Student: The target is the Hypervirulence associated protein TUDOR domain-containing protein from Candidatus Rokubacteria bacterium.

Target sequence: MAVRVVRLGDPNALDAPFRFKKGDRVAWKRWDGSPDIEFSGTIVSGICEYVPGGGAYRDRYVIERKDGFYFGADQLDLIKLE

Starting antibody Fv, each chain numbered sequentially: VH: QVQLKESGPGLVAPSQSLSITCTVSGFSQTAKLSNWVRQPPGKGLEWLGMITKDGSTYYNSALKSRLSISKDNSKSQVFLKMNSLHTDDTARYYCARKGLDSKHYWGQGTTLTVSS VL: DIQMTQSPASLSASVGETVTITCRASGNVNDEVAWYQQKQGKSPQLLVYYAFPLADGVPSRFSGSGSGTQYSLKINSLQPEDFGSYYCQHYYNYRATFGGGTKLEIK

Co-folded model of the target and the binder:
Amino acid sequence: MAVRVVRLGDPNALDAPFRFKKGDRVAWKRWDGSPDIEFSGTIVSGICEYVPGGGAYRDRYVIERKDGFYFGADQLDLIKLE
Amino acid sequence: QVQLKESGPGLVAPSQSLSITCTVSGFSQTAKLSNWVRQPPGKGLEWLGMITKDGSTYYNSALKSRLSISKDNSKSQVFLKMNSLHTDDTARYYCARKGLDSKHYWGQGTTLTVSS
Amino acid sequence: DIQMTQSPASLSASVGETVTITCRASGNVNDEVAWYQQKQGKSPQLLVYYAFPLADGVPSRFSGSGSGTQYSLKINSLQPEDFGSYYCQHYYNYRATFGGGTKLEIK
Repeated sequence: MAVRVVRLGDPNALDAPFRFKKGDRVAWKRWDGSPDIEFSGTIVSGICEYVPGGGAYRDRYVIERKDGFYFGADQLDLIKLE
Repeated sequence: QVQLKESGPGLVAPSQSLSITCTVSGFSQTAKLSNWVRQPPGKGLEWLGMITKDGSTYYNSALKSRLSISKDNSKSQVFLKMNSLHTDDTARYYCARKGLDSKHYWGQGTTLTVSS
Repeated sequence: DIQMTQSPASLSASVGETVTITCRASGNVNDEVAWYQQKQGKSPQLLVYYAFPLADGVPSRFSGSGSGTQYSLKINSLQPEDFGSYYCQHYYNYRATFGGGTKLEIK
């Protein structure tokens, strides 16, 4: 089985199992499940590793903070805000 | 449309100081980040420093003792000052910024020649 | 400060070829790496930020990759407008350093 690696929003990979989309507001999930507002922002990009039909091995995102700096996080480390 | 324009003295003597102003026009009066970058003739890019929306400043460690970055949001301006100029400071100086729209903008740059 | 060692310094290629430019950081930069294109006589333009996302309007034939200390910019199927200079930059920990640049010339 060949693993695909695709960017969030790639028109040739609509089957990719991204959990979040561009523009979603997210925060780093603390160990108790609450959002860490200092590490929060807007999803601007992502990469997904998956086997078509087999589900995702990993999806990772780039988040832009309000101050303009970025951070990266795997989807398991994030909680959607709003 | 957002435009950035640098203006400075063009020619200065060694040991003098440089002041360059970056003026922003268009919708975005504030930036998330504003950067200064220079490029000596025929050479690569060198990052000088930045100023954040909240006014924090960060500098290239090798030049830190000679640099000062500030801004005036009411005039949509960002300033670069550099003291104790050397001939090695001859370069094109650019301002670059990340606007509130999250887009990246560069000015056309202004040339500084440091010569006796 | 963390240094960025960019290679190659110059590169000749034909339209339609695929090329790769690399940067090695002297320490971990936590994927805080950007790539810029500069055409002769023009200001630099952002291509890639945070190792892999493309800036708005950048064609999909450009791709960034890497992690830790090793980062790459790949250009698939070179077009005439892709010739010029390319720079990597880290911006880790409130500092930034450009790589030495790569001049990409038409063969």

Tutor: All structures and binding changes here are computed, reflecting how a structure prediction model rates each variant's interface.

Student: Take heavy-chain leucine 33 to valine with light-chain phenylalanine 52 to valine. The leucine rests on target Phe69; the phenylalanine covers target Gly46, Ile47 and Val62, its backbone hydrogen-bonding to Arg7.

Tutor: This mutant scores far below the parent, the best design so far, and cannot be placed reliably. Both edits shrink hydrophobic side chains, so either could be responsible.

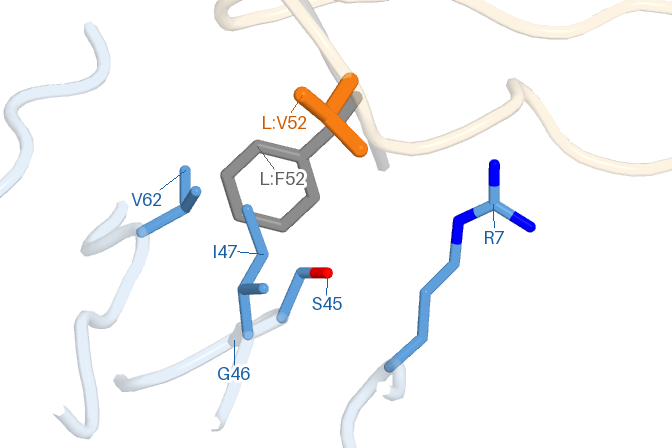
Light-chain Phe52 to valine near target Arg7, Ile47 and Val62, with the old side chain gray, the new orange and target residues blue. These views use one predicted model apiece and draw its polar contacts as dashes; the discussion ignores those that don't recur across predictions.

Student: What about light-chain tyrosine 49 to glutamine? This framework residue lies against target Val44 and Tyr70.

Tutor: Predicted affinity falls, and the pose becomes uncertain. Glutamine probably cannot replace the ring's broad packing surface.

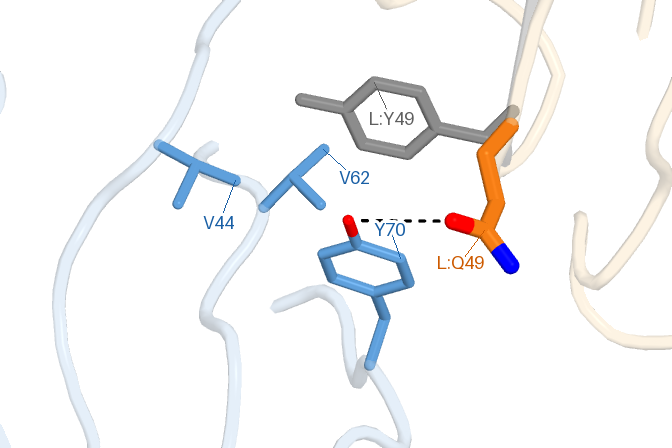
Light-chain Tyr49 to glutamine, with target Val44, Val62 and Tyr70.

Student: Suppose that light-chain tyrosine 49 goes to lysine, and heavy-chain lysine 98 to asparagine. Lys98 forms a salt bridge with target Glu64 and hydrogen-bonds to Tyr70 and the Gly68 backbone.

Tutor: Predicted affinity falls sharply, with no dependable pose. Asparagine lacks lysine's charge and reach, but the ring is gone too, so the blame cannot be divided.

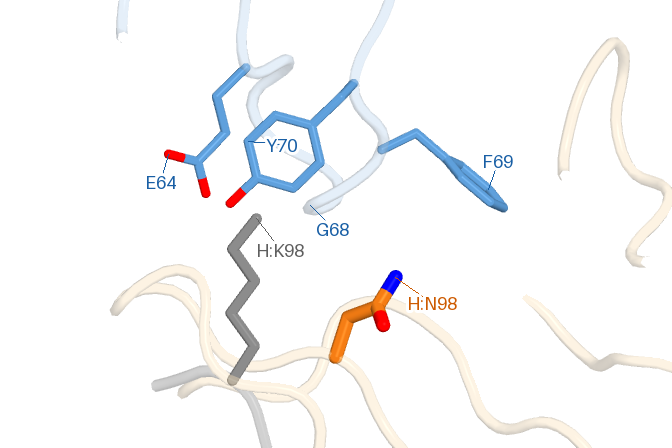
Heavy-chain Lys98 to asparagine, with target Glu64, Gly68, Phe69 and Tyr70.

Student: And light-chain proline 53 to alanine, where proline meets target Ser45 and Val62?

Tutor: It scores above the parent and takes its place. Alanine only grazes those residues, so contacts don't explain the gain; perhaps the loop settles better without proline's constraint.

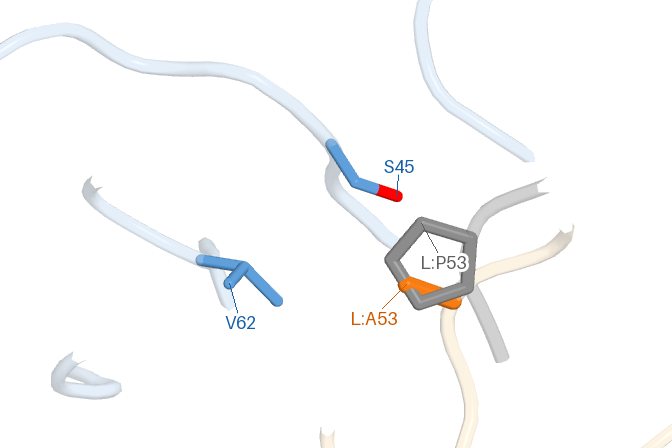
Light-chain Pro53 to alanine, with target Ser45 and Val62.

Student: How does heavy-chain leucine 33 to glutamine fare, given leucine's contact with target Phe69?

Tutor: Below the parent. Glutamine touches target Gly68 and Phe69 and hydrogen-bonds to the Asp67 and Gly68 backbone. Those bonds may not repay the cost of stripping water from an amide beside an aromatic ring.

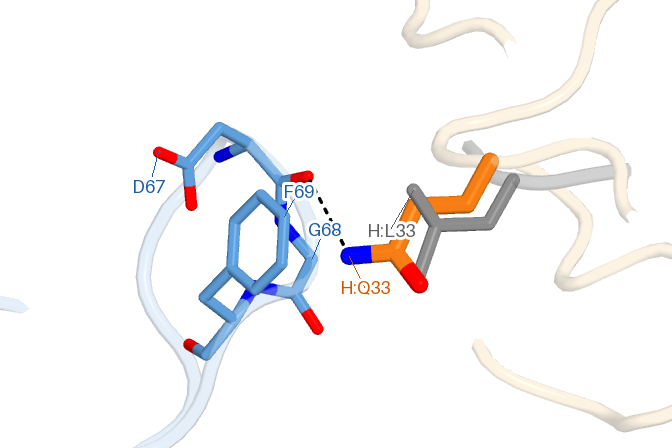
Heavy-chain Leu33 to glutamine, with target Asp67, Gly68 and Phe69.

Student: Heavy-chain leucine 100 has no consistent target contact. What if it goes to proline?

Tutor: Predicted affinity holds steady, and the parent stays. Proline makes no lasting contact either, which probably explains the tolerance.

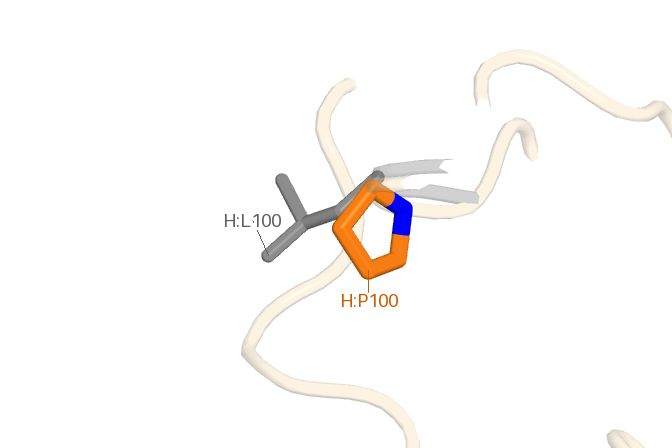
Heavy-chain Leu100 to proline, with no target residue close enough to draw.

Student: Consider heavy-chain lysine 32 to isoleucine with heavy-chain serine 102 to asparagine. The lysine salt-bridges to target Glu64 and touches Gly68; the serine hydrogen-bonds to Glu64.

Tutor: The pair scores far below the parent. Ile32 lies against target Asp67 and Gly68, while Asn102 touches Val44 and hydrogen-bonds to Tyr70. Heavy-chain Lys98 now packs against target Tyr70 but loses its hydrogen bonds to that residue and Gly68. Disrupting this network may be the cost, though neither edit is isolated.

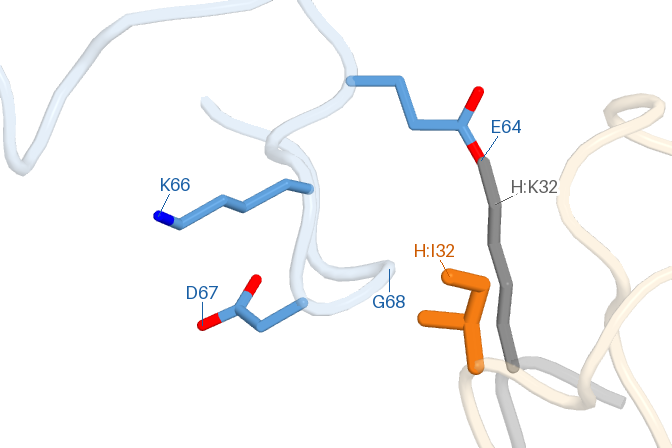
Heavy-chain Lys32 to isoleucine, with target Glu64, Lys66, Asp67 and Gly68.

Student: What about that heavy-chain lysine 32 to leucine, plus heavy-chain lysine 53, which has no stable contact, to serine?

Tutor: Predicted affinity rises, and both edits enter the parent. Leu32 packs against target Asp67 and Gly68, and Ser53 brushes Asp67. Heavy-chain Lys98 adds packing on target Tyr70, this time keeping its hydrogen bonds. The salt bridge from position 32 seems dispensable, but neither edit can take sole credit.

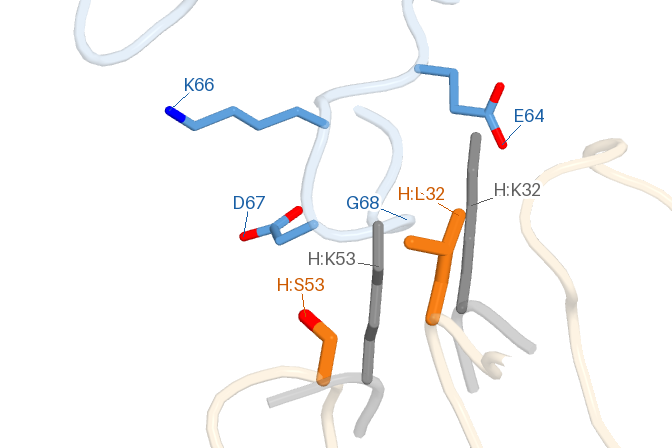
Heavy-chain Lys32 to leucine and Lys53 to serine, with target Glu64, Lys66, Asp67 and Gly68.

Student: And light-chain phenylalanine 52 to glutamate, over target Gly46, Ile47 and Val62?

Tutor: A steep fall in predicted affinity follows, without a trustworthy pose. This nonpolar patch apparently wants a large hydrophobic cover, which also fits the earlier valine mutant.

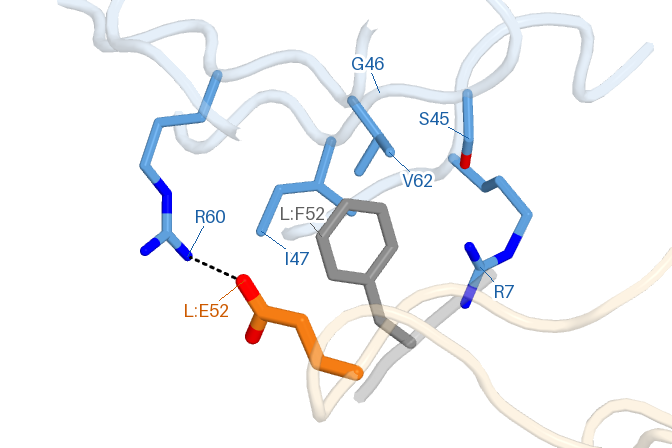
Light-chain Phe52 to glutamate, with target Arg7, Gly46, Ile47, Arg60 and Val62.

Student: What does heavy-chain lysine 98 to glutamate do, where lysine engages target Glu64, Gly68 and Tyr70?

Tutor: It scores far below the parent, and no convincing complex emerges. Glutamate cannot donate lysine's hydrogen bonds and would likely repel target Glu64.

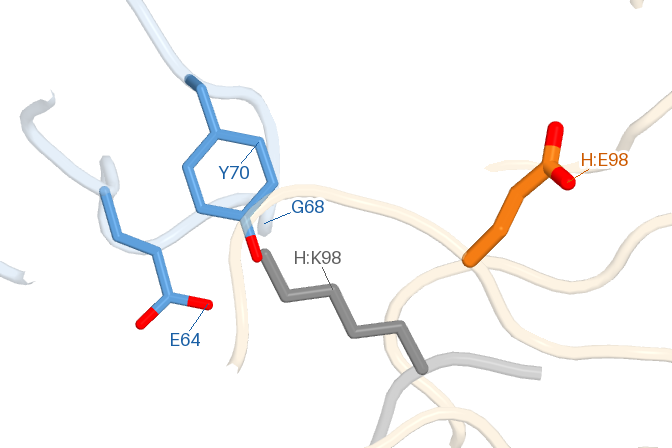
Heavy-chain Lys98 to glutamate, laid onto the parent's pose, with target Glu64, Gly68 and Tyr70.

Student: Take that same heavy-chain lysine 98 to tryptophan, with light-chain tyrosine 49 to asparagine beside target Val44 and Tyr70.

Tutor: Predicted affinity falls heavily, leaving the placement in doubt. Tryptophan brings bulk without charge, and asparagine offers little packing surface; either or both may matter.

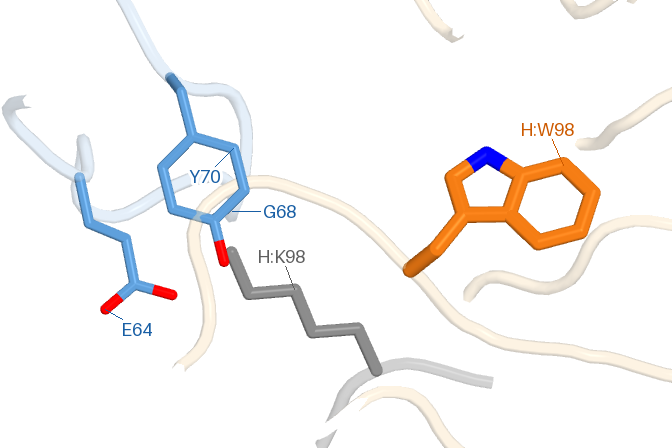
Heavy-chain Lys98 to tryptophan, laid onto the parent's pose, with target Glu64, Gly68 and Tyr70.

Student: How about light-chain tyrosine 49 to glutamine with light-chain tyrosine 50 to asparagine? Tyr49 meets target Val44 and Tyr70; Tyr50 covers target Val62, Phe71 and Gly72, hydrogen-bonding to the Gly72 backbone.

Tutor: This one lands far below the parent, with no reliable pose. The glutamine alone cost less in an earlier parent, suggesting that the second ring contributes too.

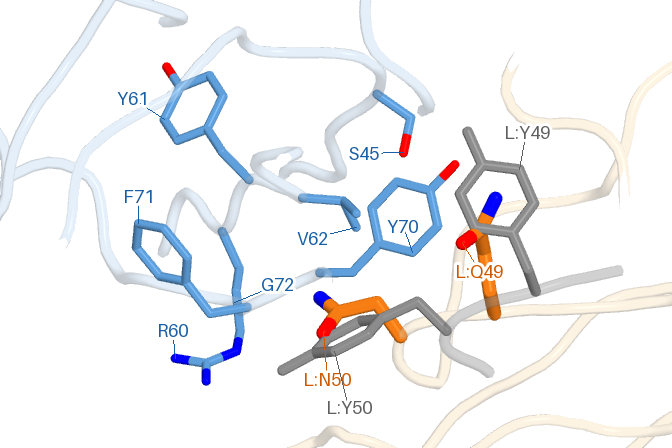
Light-chain Tyr49 to glutamine and Tyr50 to asparagine, with target Val62, Tyr70, Phe71 and Gly72.

Student: Heavy-chain serine 102 hydrogen-bonds to target Glu64. What happens when it goes to alanine?

Tutor: Predicted affinity rises, making this the parent. Alanine packs against target Tyr70, and the backbones of heavy-chain Asp101 and Ala102 both hydrogen-bond to target Glu64. A small nonpolar side chain may let the loop itself satisfy that carboxylate.

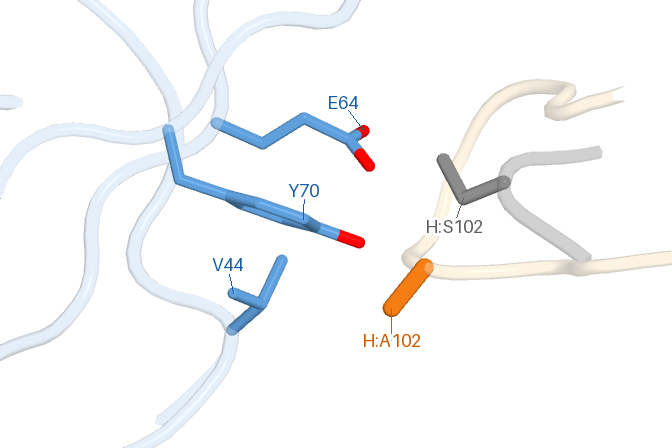
Heavy-chain Ser102 to alanine, with target Val44, Glu64 and Tyr70.

Student: And light-chain glutamate 32 to glutamine? The glutamate makes no persistent contact.

Tutor: It scores level with the parent and is not kept. Glutamine hydrogen-bonds to the target's Tyr70 backbone, while heavy-chain Lys98 loses its bond to target Gly68, so the two may cancel.

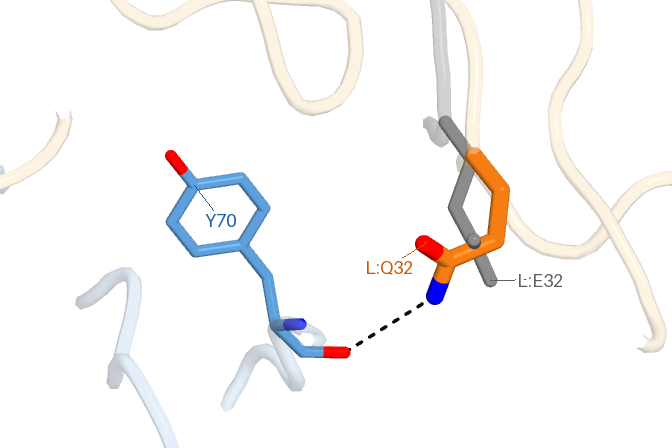
Light-chain Glu32 to glutamine, with target Tyr70.

Student: What about heavy-chain leucine 100 to arginine? The leucine now just brushes target Glu64.

Tutor: Predicted affinity is essentially unchanged, so leucine stays. Arginine only skims target Glu64 and Lys66, forming no salt bridge. As with proline, the position seems peripheral.

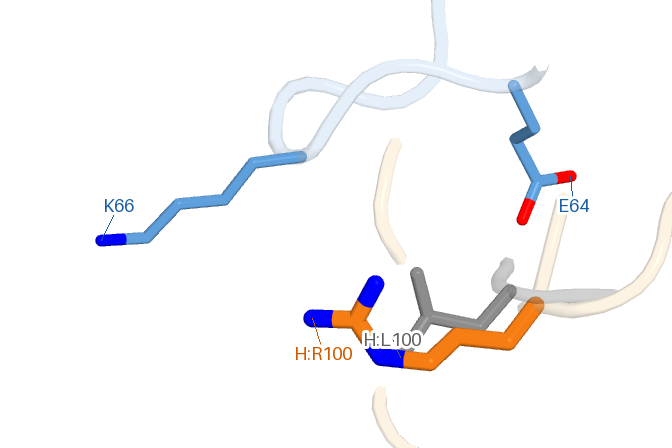
Heavy-chain Leu100 to arginine, with target Glu64 and Lys66.

Student: And light-chain tyrosine 94 to isoleucine, against target Phe69?

Tutor: The mutant scores about even with the parent, which stands. Isoleucine retains that contact, so hydrophobic bulk appears sufficient. Elsewhere, the backbone of light-chain Phe62 gains a hydrogen bond to target Arg7, without evident benefit.

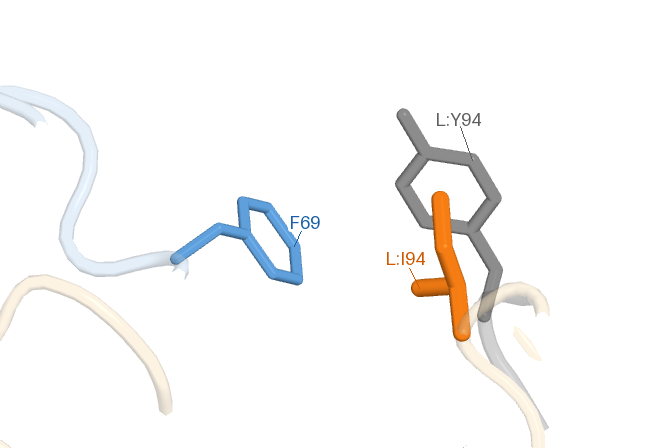
Light-chain Tyr94 to isoleucine, with target Phe69.

Student: Which design is best overall?

Tutor: The one combining light-chain proline 53 to alanine with heavy-chain lysine 32 to leucine, lysine 53 to serine and serine 102 to alanine. It scores far above the start, with a confidently predicted interface.

Its sequence is: VH: QVQLKESGPGLVAPSQSLSITCTVSGFSQTALLSNWVRQPPGKGLEWLGMITSDGSTYYNSALKSRLSISKDNSKSQVFLKMNSLHTDDTARYYCARKGLDAKHYWGQGTTLTVSS VL: DIQMTQSPASLSASVGETVTITCRASGNVNDEVAWYQQKQGKSPQLLVYYAFALADGVPSRFSGSGSGTQYSLKINSLQPEDFGSYYCQHYYNYRATFGGGTKLEIK

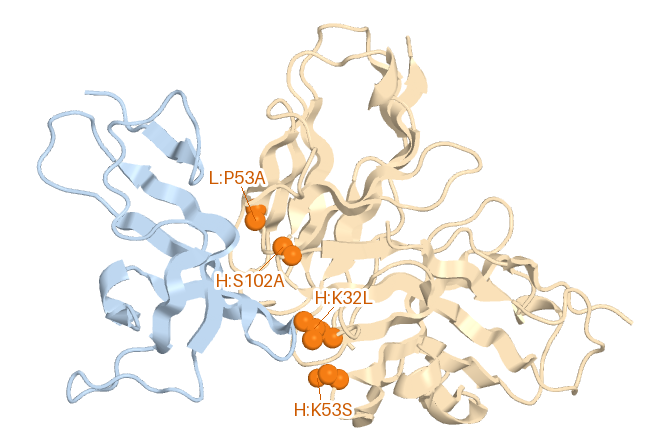
The whole final complex, target pale blue and binder pale orange, with side chains that differ from the start as orange spheres.

Student: So what does this target want from a binder?

Tutor: The predictions favor a positive anchor flanked by hydrophobic packing. Heavy-chain Lys98 ties together target Glu64, Gly68 and Tyr70, and a small nonpolar residue suits heavy-chain 102 nearby. Light-chain Tyr49, Tyr50 and Phe52 lay aromatic rings across the target's strands, around Val44, Ile47, Val62 and Tyr70 to Gly72, with alanine preferred to proline at light-chain 53.

Target Phe69 favors hydrophobic neighbors: heavy-chain Leu33, Met50 and Thr52, and tyrosine or isoleucine at light-chain 94. Heavy-chain Leu32 and Ser53 are supported only as a pair, while heavy-chain 100 tolerates variety.

The predictions argue against replacing the anchoring lysine, swapping those three rings for small or polar side chains, or trading hydrophobic packing for extra hydrogen bonds.